The target was a bacterial Fe-S type hydrolyase, a tartrate beta subunit/fumarate domain protein.

Target sequence: MIRLETPLKEEDIRKLKAGDTVSLSGIVYTARDAAHKRICQAIDQDQPTPFDIEGQAIYYVGPSPTKPGEIIGSAGPTTSYRMDDLTLPLLEKGLRIMIGKGKRNQVVIDGMKKYGAVYLVAIGGAGAYLSNRIKSSEVIAYDDLGAEAVRKIRVEDMMLTVCIDSKGNNLYDNIKAID

Starting minibinder sequence: QREEITREEAEAFIREMLEGASENLEEDAAVFLKMYRALKEEYGMSEEVLEKVEKFREEARKL

Every structure described here, and every gain, loss or lack of effect, was a computational estimate rather than a measurement.

With E4G, the first change, the predicted interaction was undisturbed. The binder's Glu4 sat in the N-terminal loop and only grazed target Asp157, while glycine lay just as loosely against Asp157 and Arg3. The side chain appeared to contribute little, and the starting design remained the parent sequence.

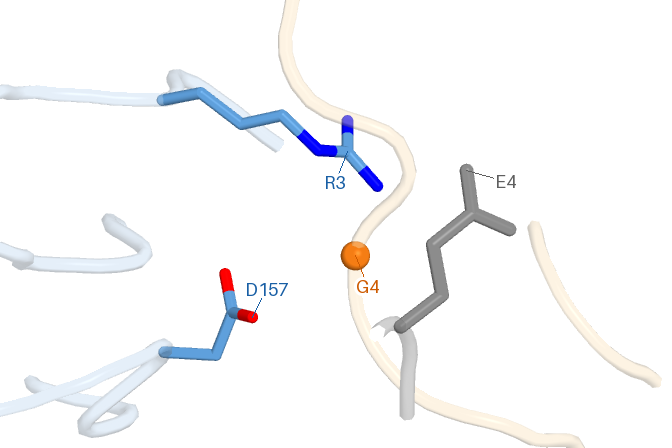
E4G beside target Arg3 and Asp157, with the old side chain in gray, the new one in orange and target residues in blue. Each close-up shows one of several predicted models, with close polar atoms joined by dashes; the description keeps to bonds found in a majority of the models.

Next came A30S, which neither raised nor lowered the predicted affinity relative to the parent sequence. Ala30, in the binder's second helix, rested against target Ile175, and serine did the same. The added hydroxyl found no hydrogen-bond partner on the target, and alanine was retained.

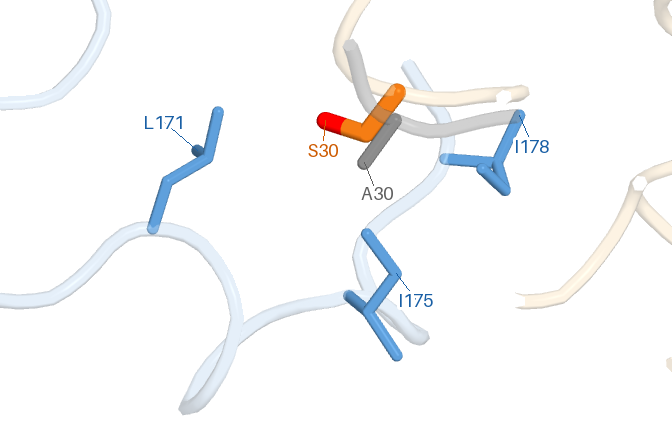
A30S with target Leu171, Ile175 and Ile178.

With F13Y and D28L included, the binder was predicted to underperform the parent sequence. Its Phe13, in the first helix, had lain against target Tyr129 and Met159, and its Asp28, in the second, against Ile123. The variant could not be placed reliably on the target. Burying a tyrosine hydroxyl may have been costly, but the two changes were not separated, and both were dropped.

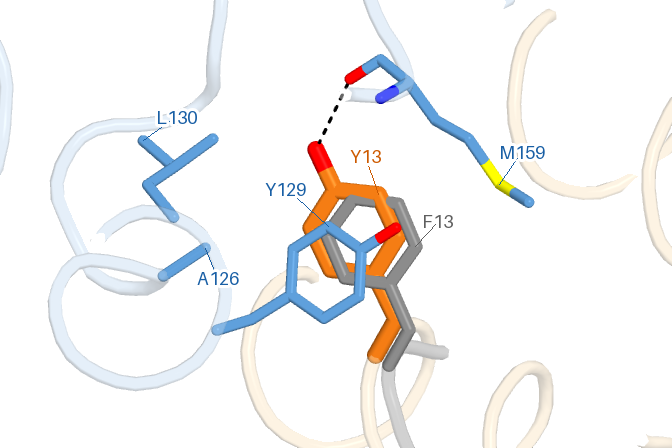
F13Y with target Ala126, Tyr129, Leu130 and Met159.

The L39P variant showed far poorer predicted binding. Leu39 had extended from the binder's second helix to target Met1 and Met159, a good match of nonpolar side chains. No dependable bound structure emerged with proline, which probably both removed that packing and broke the backbone hydrogen bonding well inside the helix. Leucine stayed.

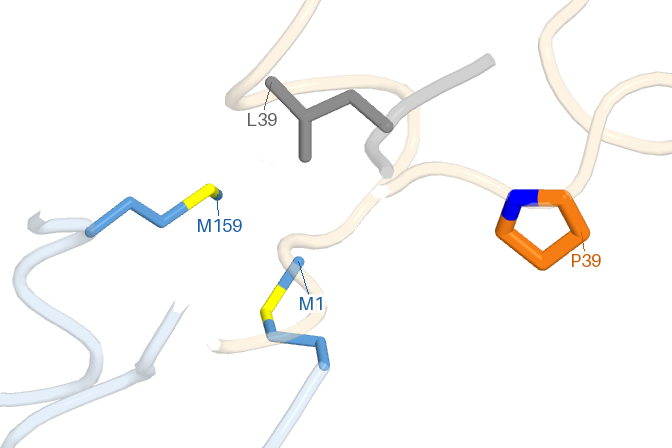
L39P laid onto the parent's pose, with target Met1 and Met159.

When F13E and F32L were introduced together, the target was predicted to be held far more weakly. The binder's Phe13 had covered target Tyr129 and Met159, whereas Phe32 in its second helix only brushed target Ile123. The new contacts were too uncertain to read. A charge facing a hydrophobic patch was a plausible cause, although F32L could have contributed, and neither change was kept.

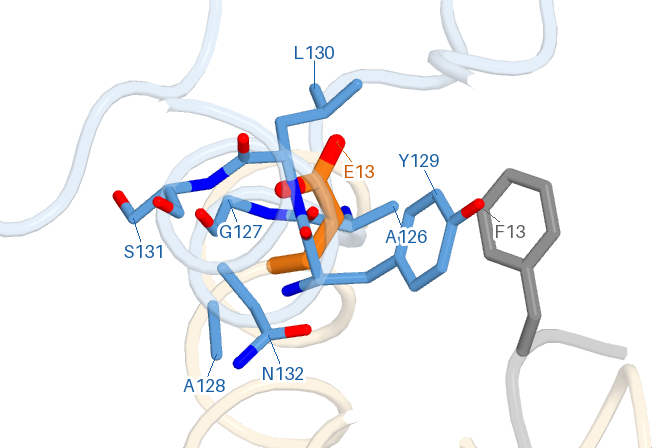
F13E superimposed on the parent's pose, with the target stretch from Ala126 to Asn132.

Under the paired changes A30D and R61N, the modelled interaction was essentially undisturbed. Binder position 30 gave up its packing against target Ile175 for a glancing contact with Leu171. In the binder's third helix, Arg61 had hydrogen-bonded to the backbone of target Asp179, while asparagine only just reached Ile178. These contacts with the target's C-terminal end seemed dispensable, and the parent sequence stood.

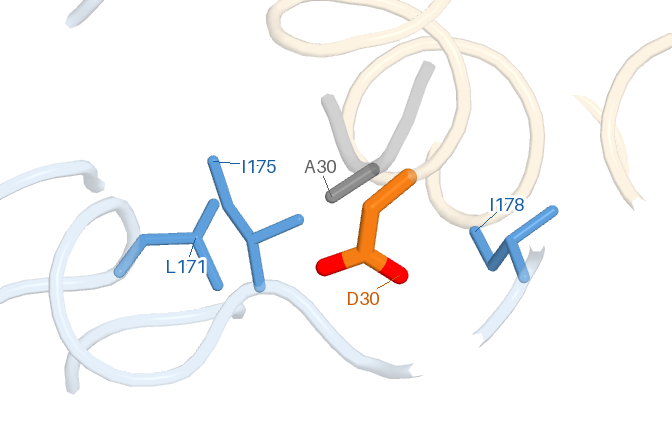
A30D with target Leu171, Ile175 and Ile178.

The next variant carried M17F, and its computed affinity was lower than that of the parent sequence. Met17, in the binder's first helix, had leaned on target Ile123. With no trustworthy placement of the variant, the reason could only be inferred: a rigid ring may not have fitted where flexible methionine did. The change was discarded.

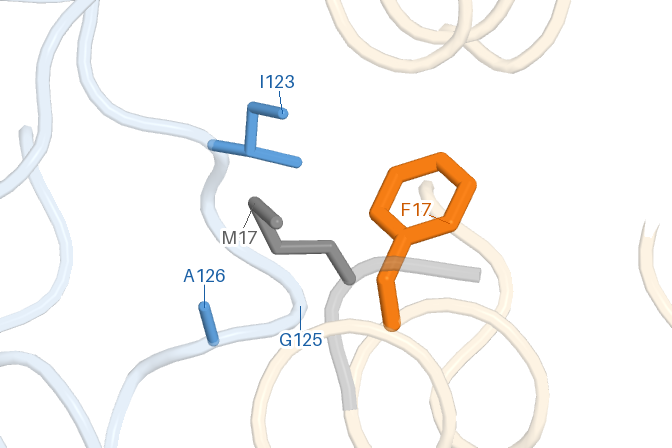
M17F with target Ile123, Gly125 and Ala126.

As long as it carried A30I and M35R, the binder was expected to fall far short of the parent sequence. In its second helix, Ala30 had met target Ile175, and Met35 had nestled among target Thr21, Met159 and Leu160. How the variant would sit was unresolved. Forcing a charged arginine onto that largely nonpolar strand surface was a likely penalty, but added bulk at position 30 might also have hurt. Both were left behind.

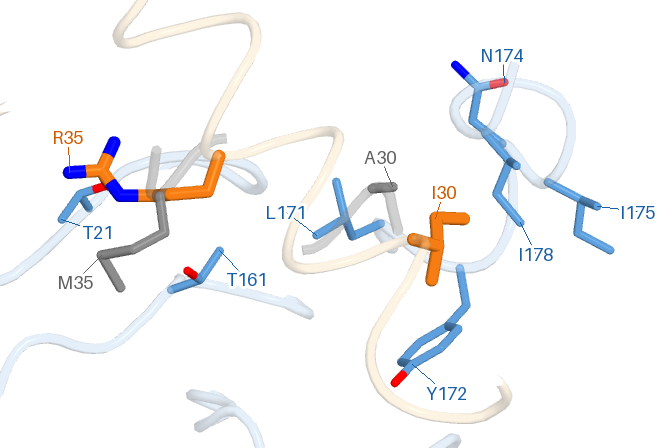
M35R and A30I with target residues including Thr21, Thr161, Leu171 and Ile175.

The variant combining L33A and Y43L showed poorer predicted binding. Both positions lay in the binder's second helix at the margins of the interface, with Leu33 skimming target Ile178 and Tyr43 skimming target Met1 and Arg3. The variant's bound arrangement was uncertain, and such light contacts did not explain the loss. The smaller side chains may have supported the binder's own fold less well. Neither change was adopted.

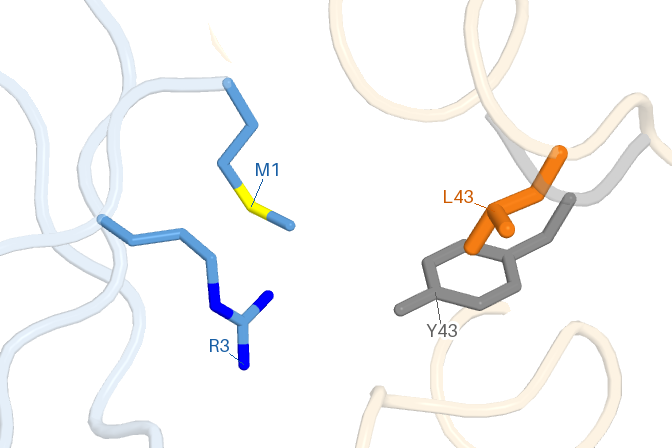
Y43L with target Met1 and Arg3.

When V31P was introduced, the target was predicted to be held far more tightly, and this variant became the parent sequence. Val31, in the binder's second helix, had contacted target Val121 and Ile123. Proline kept both, added Thr161 and Cys163, and formed a hydrogen bond to Thr161 through its backbone. The binder's Lys34 also reached target Thr161, and its Met35 reached target Met1. Binder Glu27 exchanged packing against target Tyr172 for a backbone hydrogen bond to it, while binder Ile5 lost target Met159. The compact ring probably let the helix settle more closely onto the target's strands, and proline is generally easier to accommodate early in a helix than farther along, where position 39 lay.

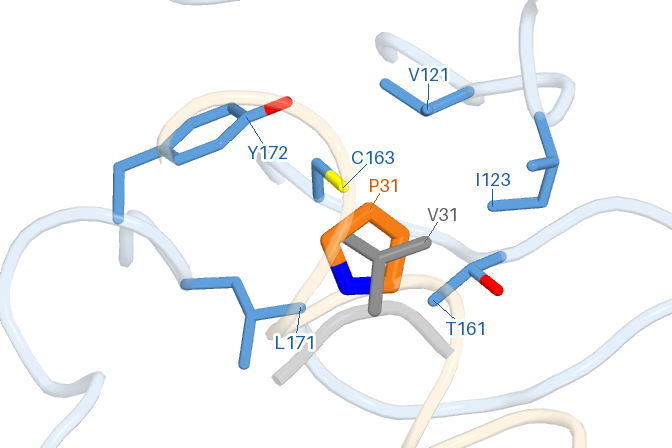
V31P with target residues including Val121, Ile123, Thr161 and Cys163.

With M17L added to the new parent sequence, the computed interaction was undisturbed. Leucine rested on target Ile123 as methionine had. Elsewhere, binder Lys34 reached target Ala177 and binder Arg57 hydrogen-bonded to the backbone of target Ile178, without evident benefit. Taken with M17F, this suggested that an aliphatic side chain suited the position better than an aromatic one. Methionine was retained.

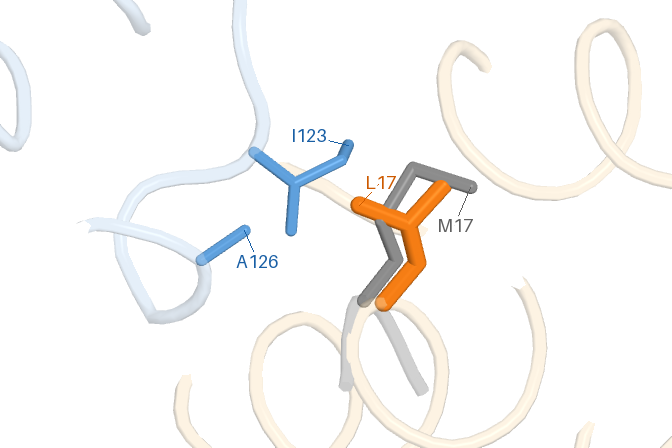
M17L with target Ile123 and Ala126.

Next came F32R, which lowered the predicted affinity relative to the parent sequence. The binder's Phe32 had scarcely met target Ile123, whereas arginine lay against it and hydrogen-bonded to the backbone of Gly124. Binder Ile5 and Tyr43 gained target Met159, and binder Phe13 gained target Ala126. However, binder Glu16 lost its packing against target Tyr129, and binder Met35 and Leu39 both left target Met1. Those losses, or the removal of a ring that may have braced the binder's core, could have outweighed the gains. Phenylalanine stayed.

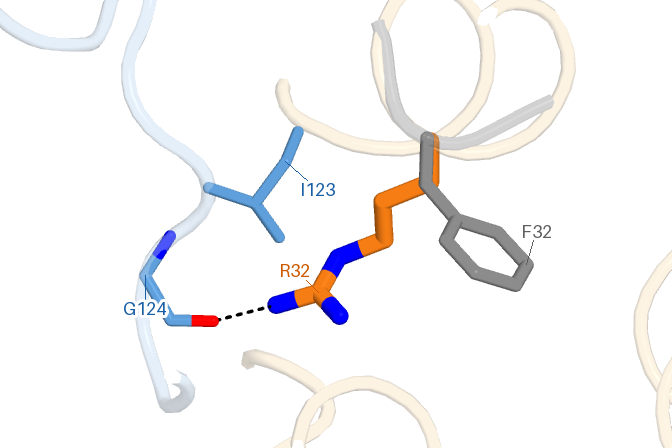
F32R with target Ile123 and Gly124.

With K34R included, the binder was expected to track the parent sequence closely. Lys34, in its second helix, had stretched across target Gly19, Thr161 and Leu171. Arginine kept Gly19 and Leu171 but lost Thr161. One long, positively charged side chain apparently served about as well as the other, and the change was not carried forward.

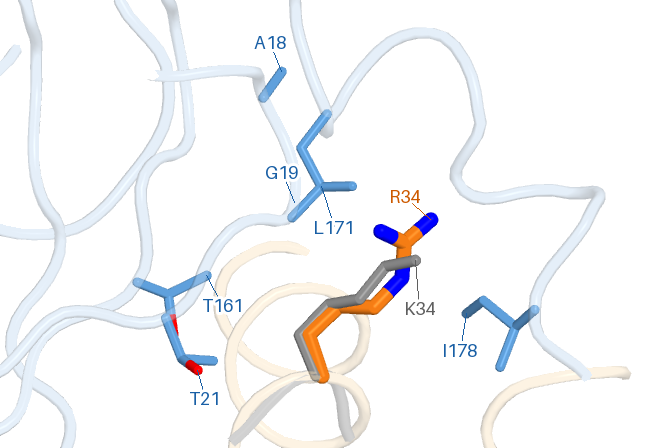
K34R with target residues including Gly19, Thr161 and Leu171.

The variant carrying A21H and A30F showed far poorer predicted binding. Ala21, in the binder's first helix, had been just within reach of target Ile123, and histidine found no consistent partner. Binder Ala30 had rested on target Leu171, while phenylalanine also spread over Asn174, Ile175, Ala177 and Ile178. Binder Glu42 formed a salt bridge with target Arg3, but binder Pro31 lost target Cys163, and binder Lys34 lost target Gly19 and Thr161. The large ring may have levered the helix away from the strands, although the histidine could have shared the blame. Both changes were dropped.

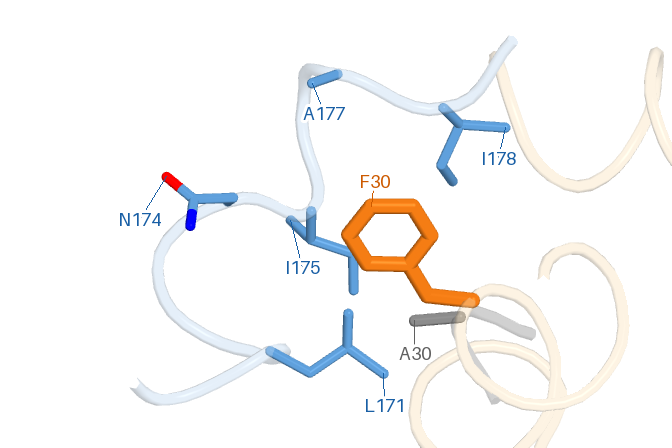
A30F with target Leu171, Asn174, Ile175, Ala177 and Ile178.

When D28N and K34Q were introduced together, the target was predicted to be held more tightly, and both joined Pro31 in the parent sequence. Binder Asp28 had lain against target Ile123, whereas asparagine hydrogen-bonded to the backbone of Gly124. Glutamine at position 34 kept target Gly19 and Leu171, gave up Thr161 and hydrogen-bonded to the backbone of Ala177. The binder's Met17, Glu27 and Pro31 gained target Ala126, Lys101 and Tyr172, respectively, while its Glu16 left target Tyr129 and its Met35 left target Met1. Neutral amides can both donate and accept hydrogen bonds, which probably suited the backbone of these target loops, but neither change was tested alone.

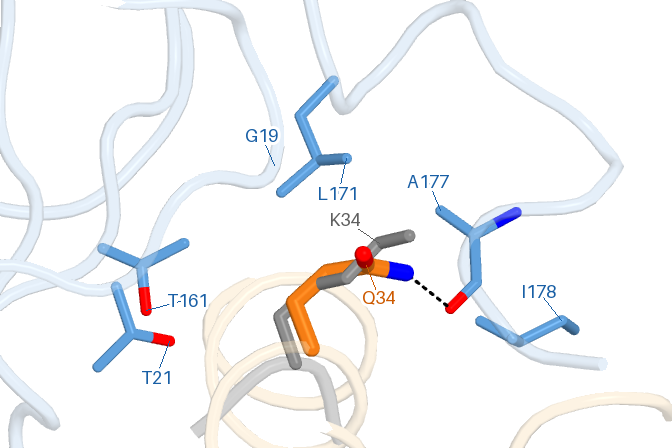
K34Q with target residues including Gly19, Thr161, Leu171 and Ala177.

Under A30P, the modelled interaction was undisturbed. Binder Ala30 had touched target Leu171, and proline added Tyr172 and Ile178, while the neighbouring Pro31 picked up target Ile123 and Leu171. A second proline was probably tolerated because it sat near the start of the helix, but the extra contacts brought no clear advantage, and alanine remained.

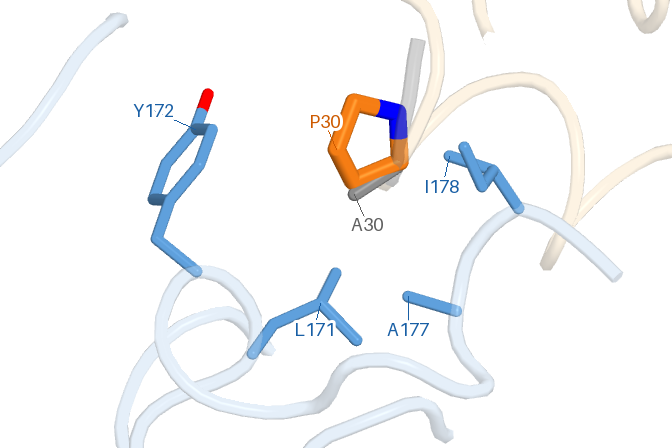
A30P with target Leu171, Tyr172, Ala177 and Ile178.

The next variant paired R37K with L39Q, and its computed affinity was lower than that of the parent sequence. In the binder's second helix, Arg37 had hydrogen-bonded to the backbone of target Asp179, which lysine only grazed. Binder Leu39 had pressed against target Met159, whereas glutamine lay loosely near Met1 and Met159. Binder positions 30, 31 and 34 gained some packing, but Gln34 and Arg57 lost their hydrogen bonds to the target's C-terminal backbone. Either a polar group beside the methionines or a looser hold on that tail could have been responsible. Neither change was kept.

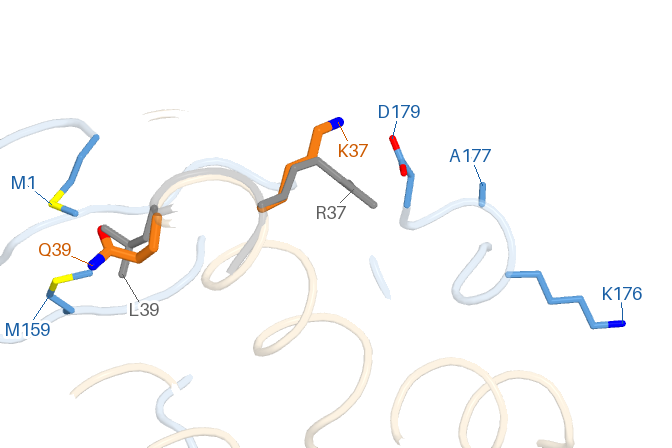
R37K and L39Q with target Met1, Met159, Lys176, Ala177 and Asp179.

The best design overall carried D28N, V31P and K34Q. It was predicted to bind far better than the starting design, and its interface was modelled with confidence.

Final minibinder sequence: QREEITREEAEAFIREMLEGASENLEENAAPFLQMYRALKEEYGMSEEVLEKVEKFREEARKL

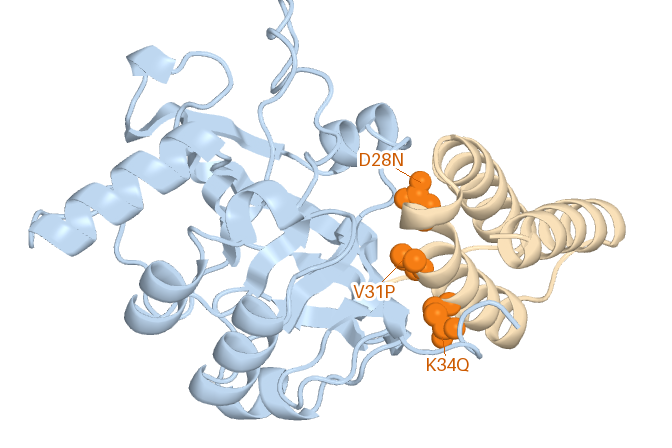
The whole final complex, with the target in pale blue, the binder in pale orange and the side chains changed by D28N, V31P and K34Q as orange spheres.

The predictions favored a binder whose second helix lay close against the target's largely nonpolar strands. Proline at binder position 31, facing target Val121 and Thr161, was the only change that gave a gain on its own. Around it, the favored designs kept nonpolar side chains: binder Phe13 against target Tyr129 and Met159, methionine or leucine at position 17 against target Ile123, and binder Met35 and Leu39 around target Met159. At the edges, binder Asn28 and Gln34 were favored as a pair, hydrogen-bonding to the backbone of target Gly124 and Ala177. Binder position 30 accepted small residues of varied chemistry.

The predictions disfavored proline at binder position 39, phenylalanine at 17 and arginine at 32. With less certainty, because the changes came in pairs, they also argued against polar or charged groups at 13, 35 and 39, bulky residues at 30, and smaller side chains at 33 and 43. Extra contacts at a changed position did not reliably improve predicted binding, particularly when packing against the target's strands was lost in exchange.